# Side-chain changes in a minibinder against thioredoxin-dependent peroxiredoxin

The target is thioredoxin-dependent peroxiredoxin.

Target sequence: MSELKIGDPAPDFNLAADGGRTIKLSDCRGKAVVVYFYPKDDTPGCTTEAQSFSALKPEFDALGVRIIGISPDTAAKHDRFKAKHGLAVDLAADTDSATCAAYGVWAEKSMYGKTYMGVERSTFLIKADGTIAQIWRKVKVPGHAEAILEAARGL

Starting binder sequence: SPEDEFPIELHEFLNDTLTDEQKRRFTRDNPDYARRLYRSLRRLIRELGEEETVRLLAEALFDMLMRYGSLGPELSREIARANAEFFVRLAR

Folding the sequences together gives this model.
Amino acid sequence: MSELKIGDPAPDFNLAADGGRTIKLSDCRGKAVVVYFYPKDDTPGCTTEAQSFSALKPEFDALGVRIIGISPDTAAKHDRFKAKHGLAVDLAADTDSATCAAYGVWAEKSMYGKTYMGVERSTFLIKADGTIAQIWRKVKVPGHAEAILEAARGL
Amino acid sequence: SPEDEFPIELHEFLNDTLTDEQKRRFTRDNPDYARRLYRSLRRLIRELGEEETVRLLAEALFDMLMRYGSLGPELSREIARANAEFFVRLAR
Repeated sequence: MSELKIGDPAPDFNLAADGGRTIKLSDCRGKAVVVYFYPKDDTPGCTTEAQSFSALKPEFDALGVRIIGISPDTAAKHDRFKAKHGLAVDLAADTDSATCAAYGVWAEKSMYGKTYMGVERSTFLIKADGTIAQIWRKVKVPGHAEAILEAARGL
Repeated sequence: SPEDEFPIELHEFLNDTLTDEQKRRFTRDNPDYARRLYRSLRRLIRELGEEETVRLLAEALFDMLMRYGSLGPELSREIARANAEFFVRLAR
């Protein structure tokens, strides 16, 4: 099973999203896209990440770069999460984890003899032609949204 | 259940705040940390109430981040408080 690399086509998706919308990656051709994967709505780390991207959204908009957050939470949970924290980014619902798996971010995690499946926090910068420009794996939230913005400027 | 969810969320907190090496050092020094913390929080909530338990856990998380992490005092304090509130709510 090959891991995604820079230059690969980004796997397509067609997911329910907040606001009763559907987001299809292939509809975003012509614009660069930031796709960030996070474990779960409304935990402190995931909230900070979404708020950081939301705070920078005007700068991403000025570059013509779209931001999409993806987690296994339902679209209804995304609606509540977005409303609760005033988030400005689009949130897509990968409820069967298929998109997370296609991006190689649906991983078995171990903690003292127990395991669970979860999202490894990761970000993909996708060019306007649908190919992957950069990948961040095992992301730590502080400073991350800013690093993504800087990378987007270098496209 | 909270007993099943708490260890997962605590592990995700460590993943978010520590490098792999820092987490390894923390885990070596603190075997069985999730179960111990969960039981302690359940007892402290019962004995002291949620508000005082949050203050105590925030201090403990701040101390942990300063000992094992590299985020600095201001960010560590903010993260410690937010997570203390979250974990007490999860454990109650």

All structures and outcomes here come from computation, and none has been measured in the lab.

1. The F86T substitution sharply reduces predicted affinity for the target. In the starting design, F86 sits on the binder's helix 5 and rests against target T43 and P44. With threonine there, the model finds no reliable placement for the binder. A small, polar side chain probably cannot cover the surface that the phenyl ring does. The starting design remains the running best.

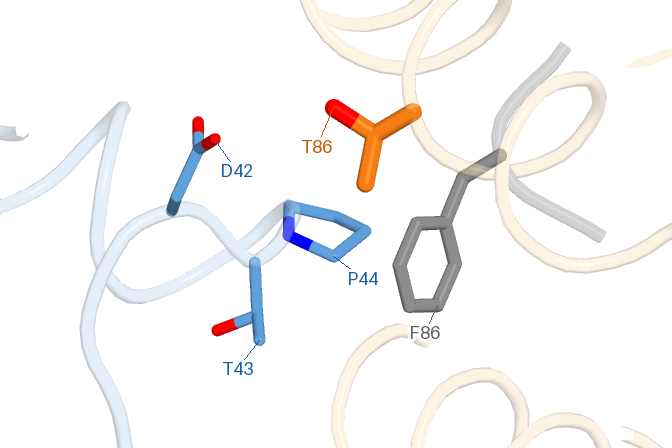
F86T beside target D42, T43 and P44, with the old side chain in gray, the new one in orange and the target's residues in blue. Here and below, any dashes link polar atoms that lie close in one sampled model; the text goes by what most predictions agree on, which may be fewer bonds.

2. Per the model, binding after P7G moves upward relative to the running best. P7, in the binder's helix 1, lies against target M111, which glycine only grazes. Elsewhere, binder D4 gains a salt bridge to target K114, and binder H11 gains a hydrogen bond to target Y116. Proline restricts the backbone and lacks an amide hydrogen, so removing it may let the helix settle more favorably against the target. P7G is carried forward.

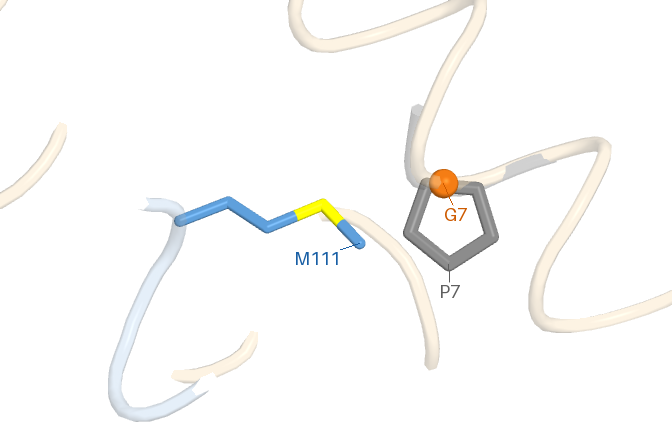
P7G shown with target M111.

3. E12M plus T19D vs. the running best: much weaker predicted binding, with no dependable bound structure. Binder E12, in helix 1, leans on target K109, forms a salt bridge with it and hydrogen bonds to target Y116. Binder T19, in the following loop, only brushes target K140. Methionine has no carboxylate to replace the polar interactions of E12, which is a plausible cause, though the effect of T19D cannot be separated out. Neither change is kept.

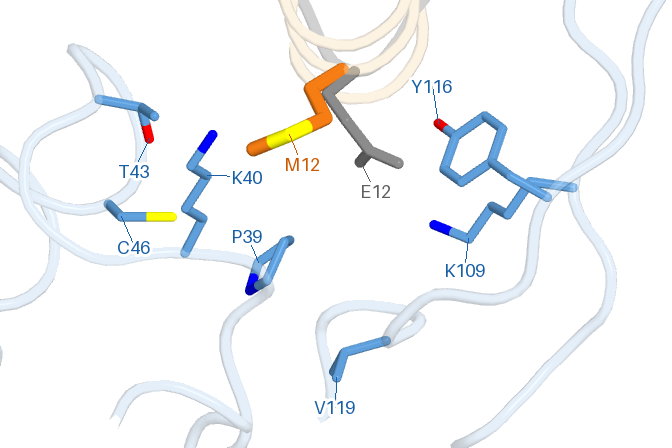
E12M among target residues including P39, K40, K109 and Y116.

4. Put simply, T27F is predicted to make this binder stick to the target more tightly. T27, in the binder's helix 2, has no consistent contact with the target, while phenylalanine just reaches target Y112. An aromatic ring is a reasonable neighbor for tyrosine, but so light a touch does not really explain the gain. T27F joins P7G in the running best.

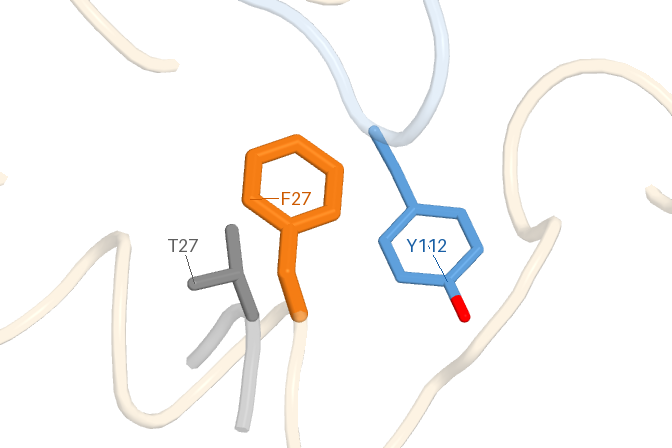
T27F shown with target Y112.

5. Against the target, the variant with E12W and L75Y performs far worse in the model than the running best. Tryptophan at binder position 12 lies against target K109, Y116, G118 and V119, but gives up the glutamate's salt bridge and hydrogen bond. In helix 5, binder Y75 contacts target P142 as leucine did. The salt bridge from binder E5 to target K40 disappears, while binder A34, L71 and I79 gain packing against target Y112, P142 and P44, respectively. The extra nonpolar contact apparently fails to make up for the lost polar pairing, although either change could be responsible. Both are dropped.

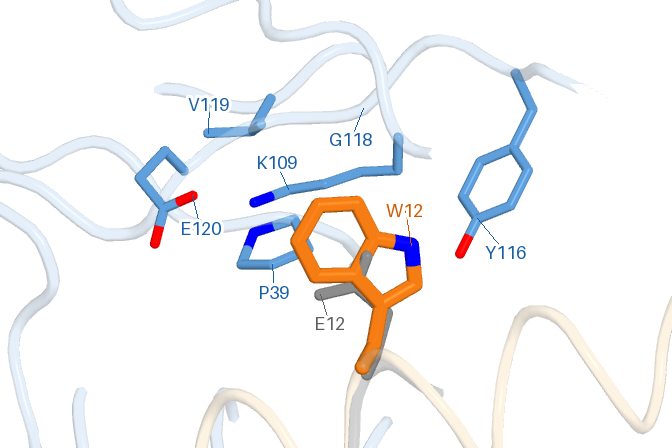
E12W with target P39, K109, Y116, G118, V119 and E120.

6. Predicted affinity following E9G and N15D, with the running best as reference, decreases greatly. Both positions are in the binder's helix 1. Glycine removes the salt bridge between binder E9 and target K40, and may also loosen the helix. Binder D15 keeps the asparagine's backbone hydrogen bond with target K140 and adds a salt bridge to target K109. Elsewhere, binder D4 and A34 gain packing against target M111 and Y112, respectively, and binder E12 loses its packing against target Y116. Losing E9 may be costly, or D15 may compete with E12 for the same lysine. The running best stays as it is.

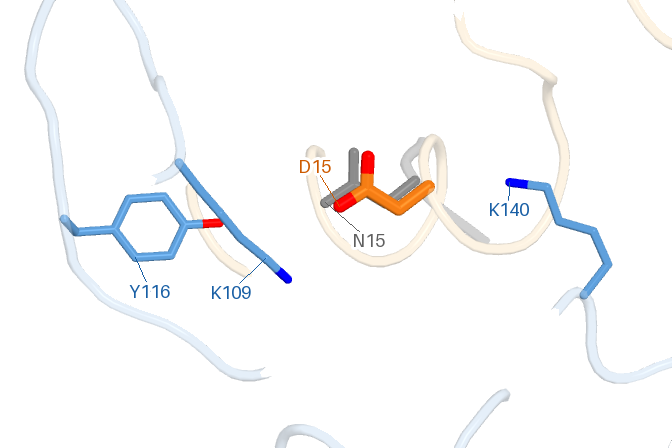
N15D with target K109, Y116 and K140.

7. Together, the L10F and T17Y substitutions enhance predicted affinity for the target. Both are in the binder's helix 1. Position 10 makes no lasting target contact with either side chain, whereas position 17 goes from having none to resting against target P142. Next door, binder D16 now packs against target V141 and forms a backbone-to-backbone hydrogen bond with it. Binder L71 also reaches target P142, while binder E12 loses packing against target Y116. Aromatic rings pair well with proline, making Y17 an appealing explanation, but F10 could contribute through the binder's own fold. Both changes are carried forward.

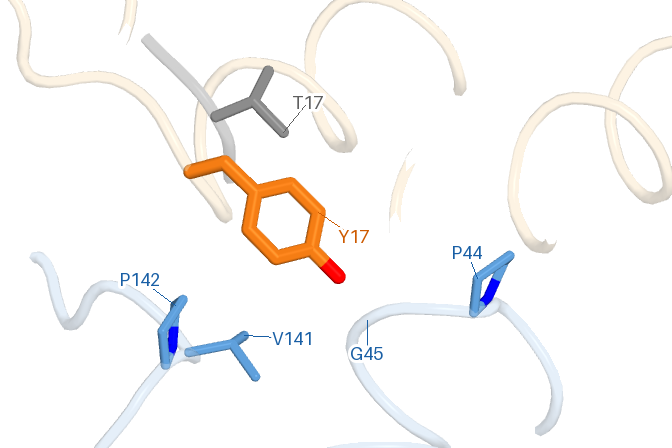
T17Y with target P44, G45, V141 and P142.

8. Per the model, I8Y moves binding downward from the running best. Isoleucine and tyrosine at this helix 1 position both sit against target M111 and Y116, so the contacts do not account for the loss. The larger ring and its hydroxyl may simply fit this patch less well than a compact aliphatic group. The binder keeps I8.

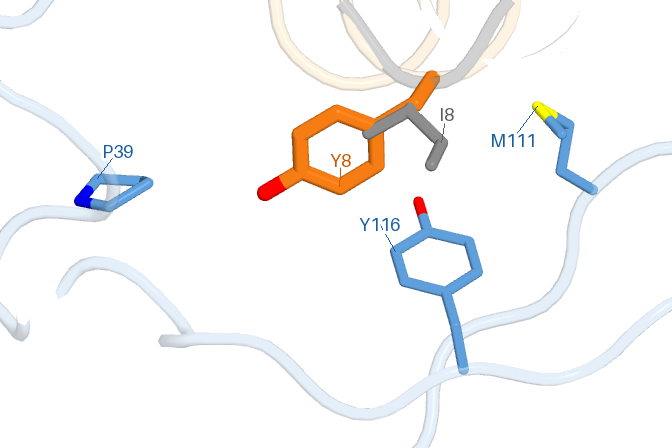
I8Y with target P39, M111 and Y116.

9. L18E plus D32M vs. the running best: far weaker in the prediction, which no longer settles on a bound arrangement. Both are binder loop residues. L18 makes a backbone hydrogen bond with target K140, and D32 has only glancing contact with target Y112. Glutamate could in principle keep a backbone bond, so the charge may instead disturb the packing that positions the loop. D32M could also contribute, and neither change is retained.

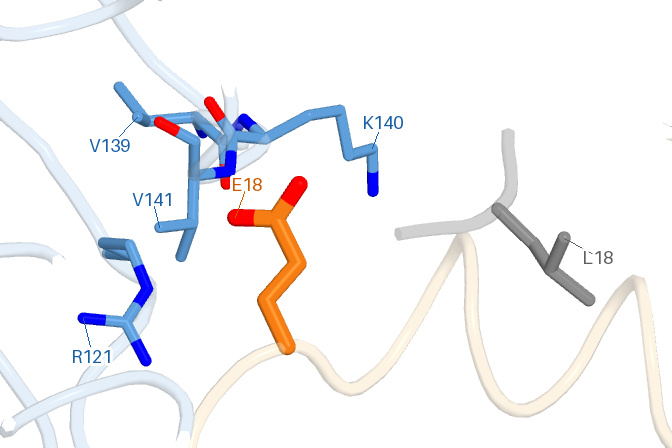
L18E laid onto the earlier design's pose, with target R121, V139, K140 and V141.

10. Put simply, E12W alone is expected to make this binder hold the target far less tightly. The glutamate's packing and salt bridge with target K109 and its hydrogen bond to target Y116 give way to packing against target P39. Variant 5 includes the same change, but here it is isolated and is enough for a large loss. All the variants that replace binder E12 fare badly, which suggests that this spot needs the carboxylate more than hydrophobic bulk. E12 stays.

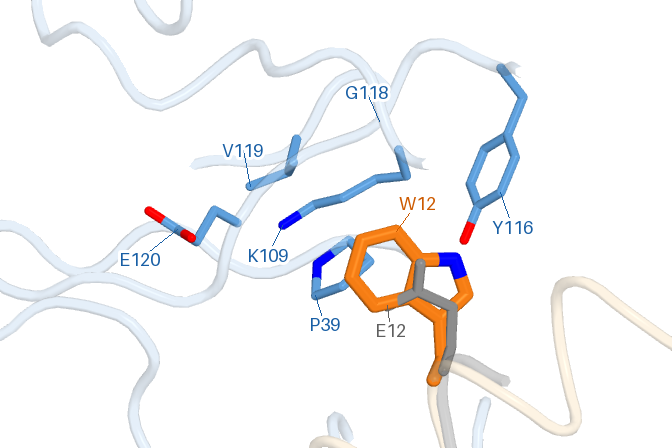
E12W among target residues including P39, K109 and Y116.

11. Against the target, the Y17L variant is computed to perform much worse than the running best. Leucine at the end of the binder's helix 1 still touches target P142, so the contacts alone do not explain the drop. Tyrosine's flat face may match the proline ring better, or its hydroxyl may matter. This supports a role for binder Y17 in variant 7 without ruling out one for F10. Y17 is kept.

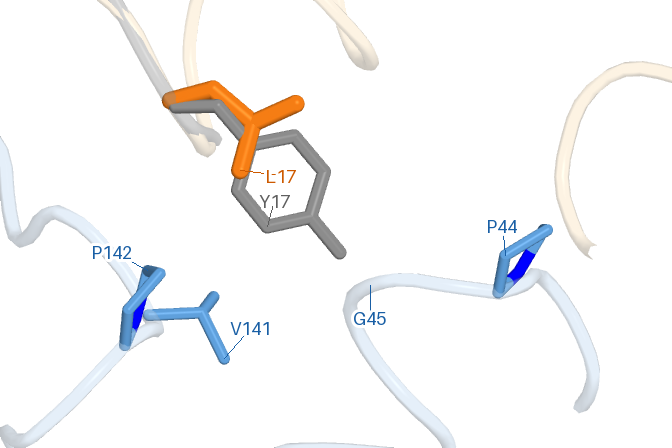
Y17L with target P44, G45, V141 and P142.

12. Modelled affinity following A34V is maintained at about the level of the running best. In the binder's helix 3, both alanine and valine lie against target Y112, and the variant also restores packing between binder E12 and target Y116. There seems to be room for a slightly larger side chain here but no clear reward for it. The change is not carried forward.

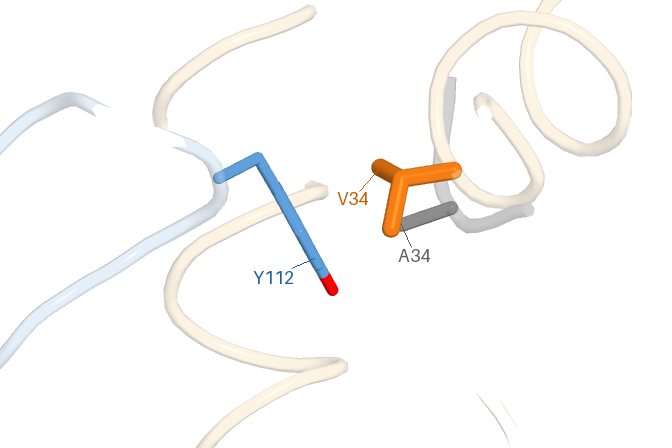
A34V shown with target Y112.

13. The paired D4A and Y17W substitutions greatly reduce predicted affinity for the target. Near the start of the binder's helix 1, alanine loses the aspartate's salt bridge to target K114 and its packing against target M111. At the other end, tryptophan keeps contact with target P142 and extends to target T48 and V141. Binder H11 also gains packing against target Y116. The lost charge pair, an awkward fit of the larger ring, or both could outweigh the broader contact. Neither change is adopted.

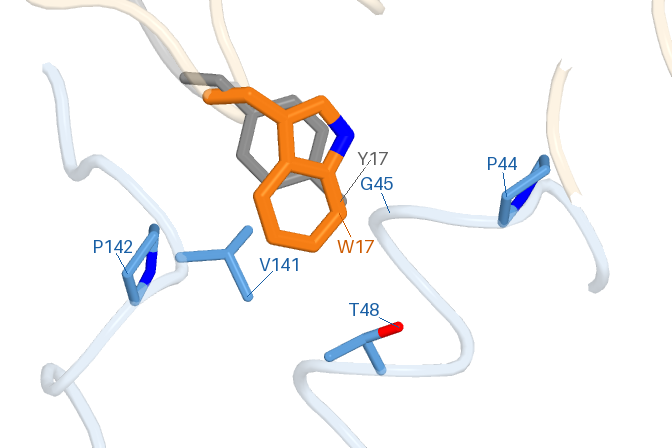
Y17W with target P44, G45, T48, V141 and P142.

14. Per the model, binding after N83G falls below that of the running best. N83, in the binder's helix 5, sits against target P44, which glycine hardly reaches. Binder F13 picks up contact with that proline, and binder R89 comes close to target K84, another positive charge. Lost packing, a more flexible helix and charge repulsion are all plausible contributors. N83 stays.

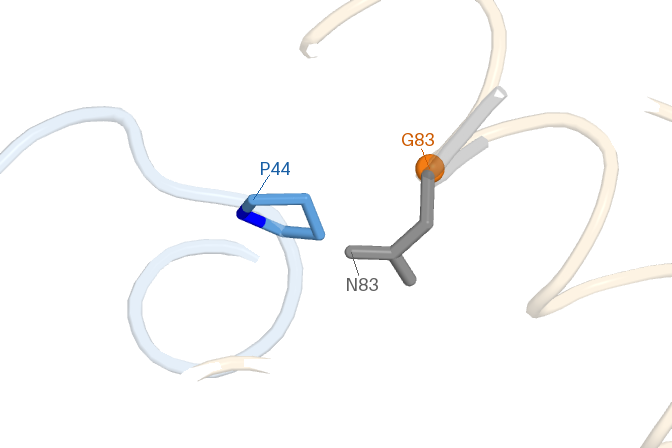
N83G shown with target P44.

15. E5A vs. the running best: about equivalent in predicted binding. Binder E5, in helix 1, forms a salt bridge with target K40 in the starting design but only skims it in the running best. Alanine makes no regular contact at all. The loss probably costs little because binder E9 already pairs with that lysine. The running best keeps E5.

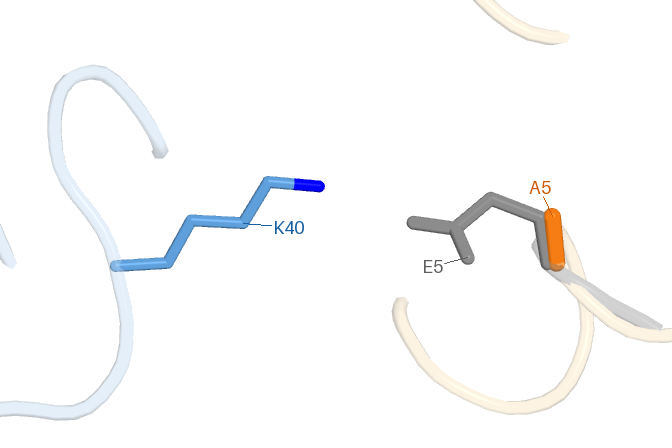
E5A shown with target K40.

The best design overall is variant 7, which carries P7G, L10F, T17Y and T27F. It ranks far above the starting design in predicted binding, and its interface is modelled with confidence.

Final binder sequence: SPEDEFGIEFHEFLNDYLTDEQKRRFFRDNPDYARRLYRSLRRLIRELGEEETVRLLAEALFDMLMRYGSLGPELSREIARANAEFFVRLAR

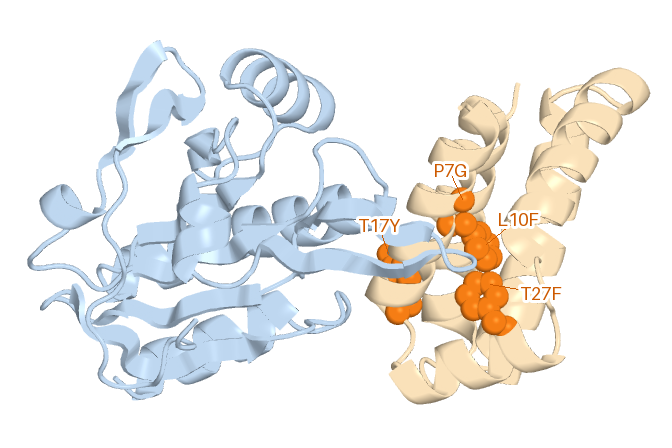
The whole final complex, with the target in pale blue, the binder in pale orange and the side chains that differ from the start as orange spheres.

So what does this target want from a binder? Along helix 1, the predictions favor acidic side chains facing the target's basic ones. The clearest case is binder E12, which engages target K109 and Y116. Binder D4 and E9, opposite target K114 and K40, also look worth keeping, though each is replaced only alongside another change. Binder D16 and, in helix 2, D20 pair with target R121 and K138, but are untested. Binder N15 and L18 add backbone hydrogen bonds with target K140.

At the target's prolines, the predictions favor aromatic rings: binder F86 against target T43 and P44, supported by binder N83, and binder Y17 against target P142, alongside binder L71 and L75. Against target M111 and Y116, they prefer isoleucine to tyrosine at binder position 8. They also favor glycine over proline at binder position 7 and phenylalanine over threonine at 27, while binder positions 5 and 34 tolerate the modest changes tried.

The predictions argue against trading binder E12 for a hydrophobic residue, shrinking F86 or N83, or swapping Y17 for leucine. They also caution against judging a change by added contact alone, since several variants touch new parts of the target and still rank far lower.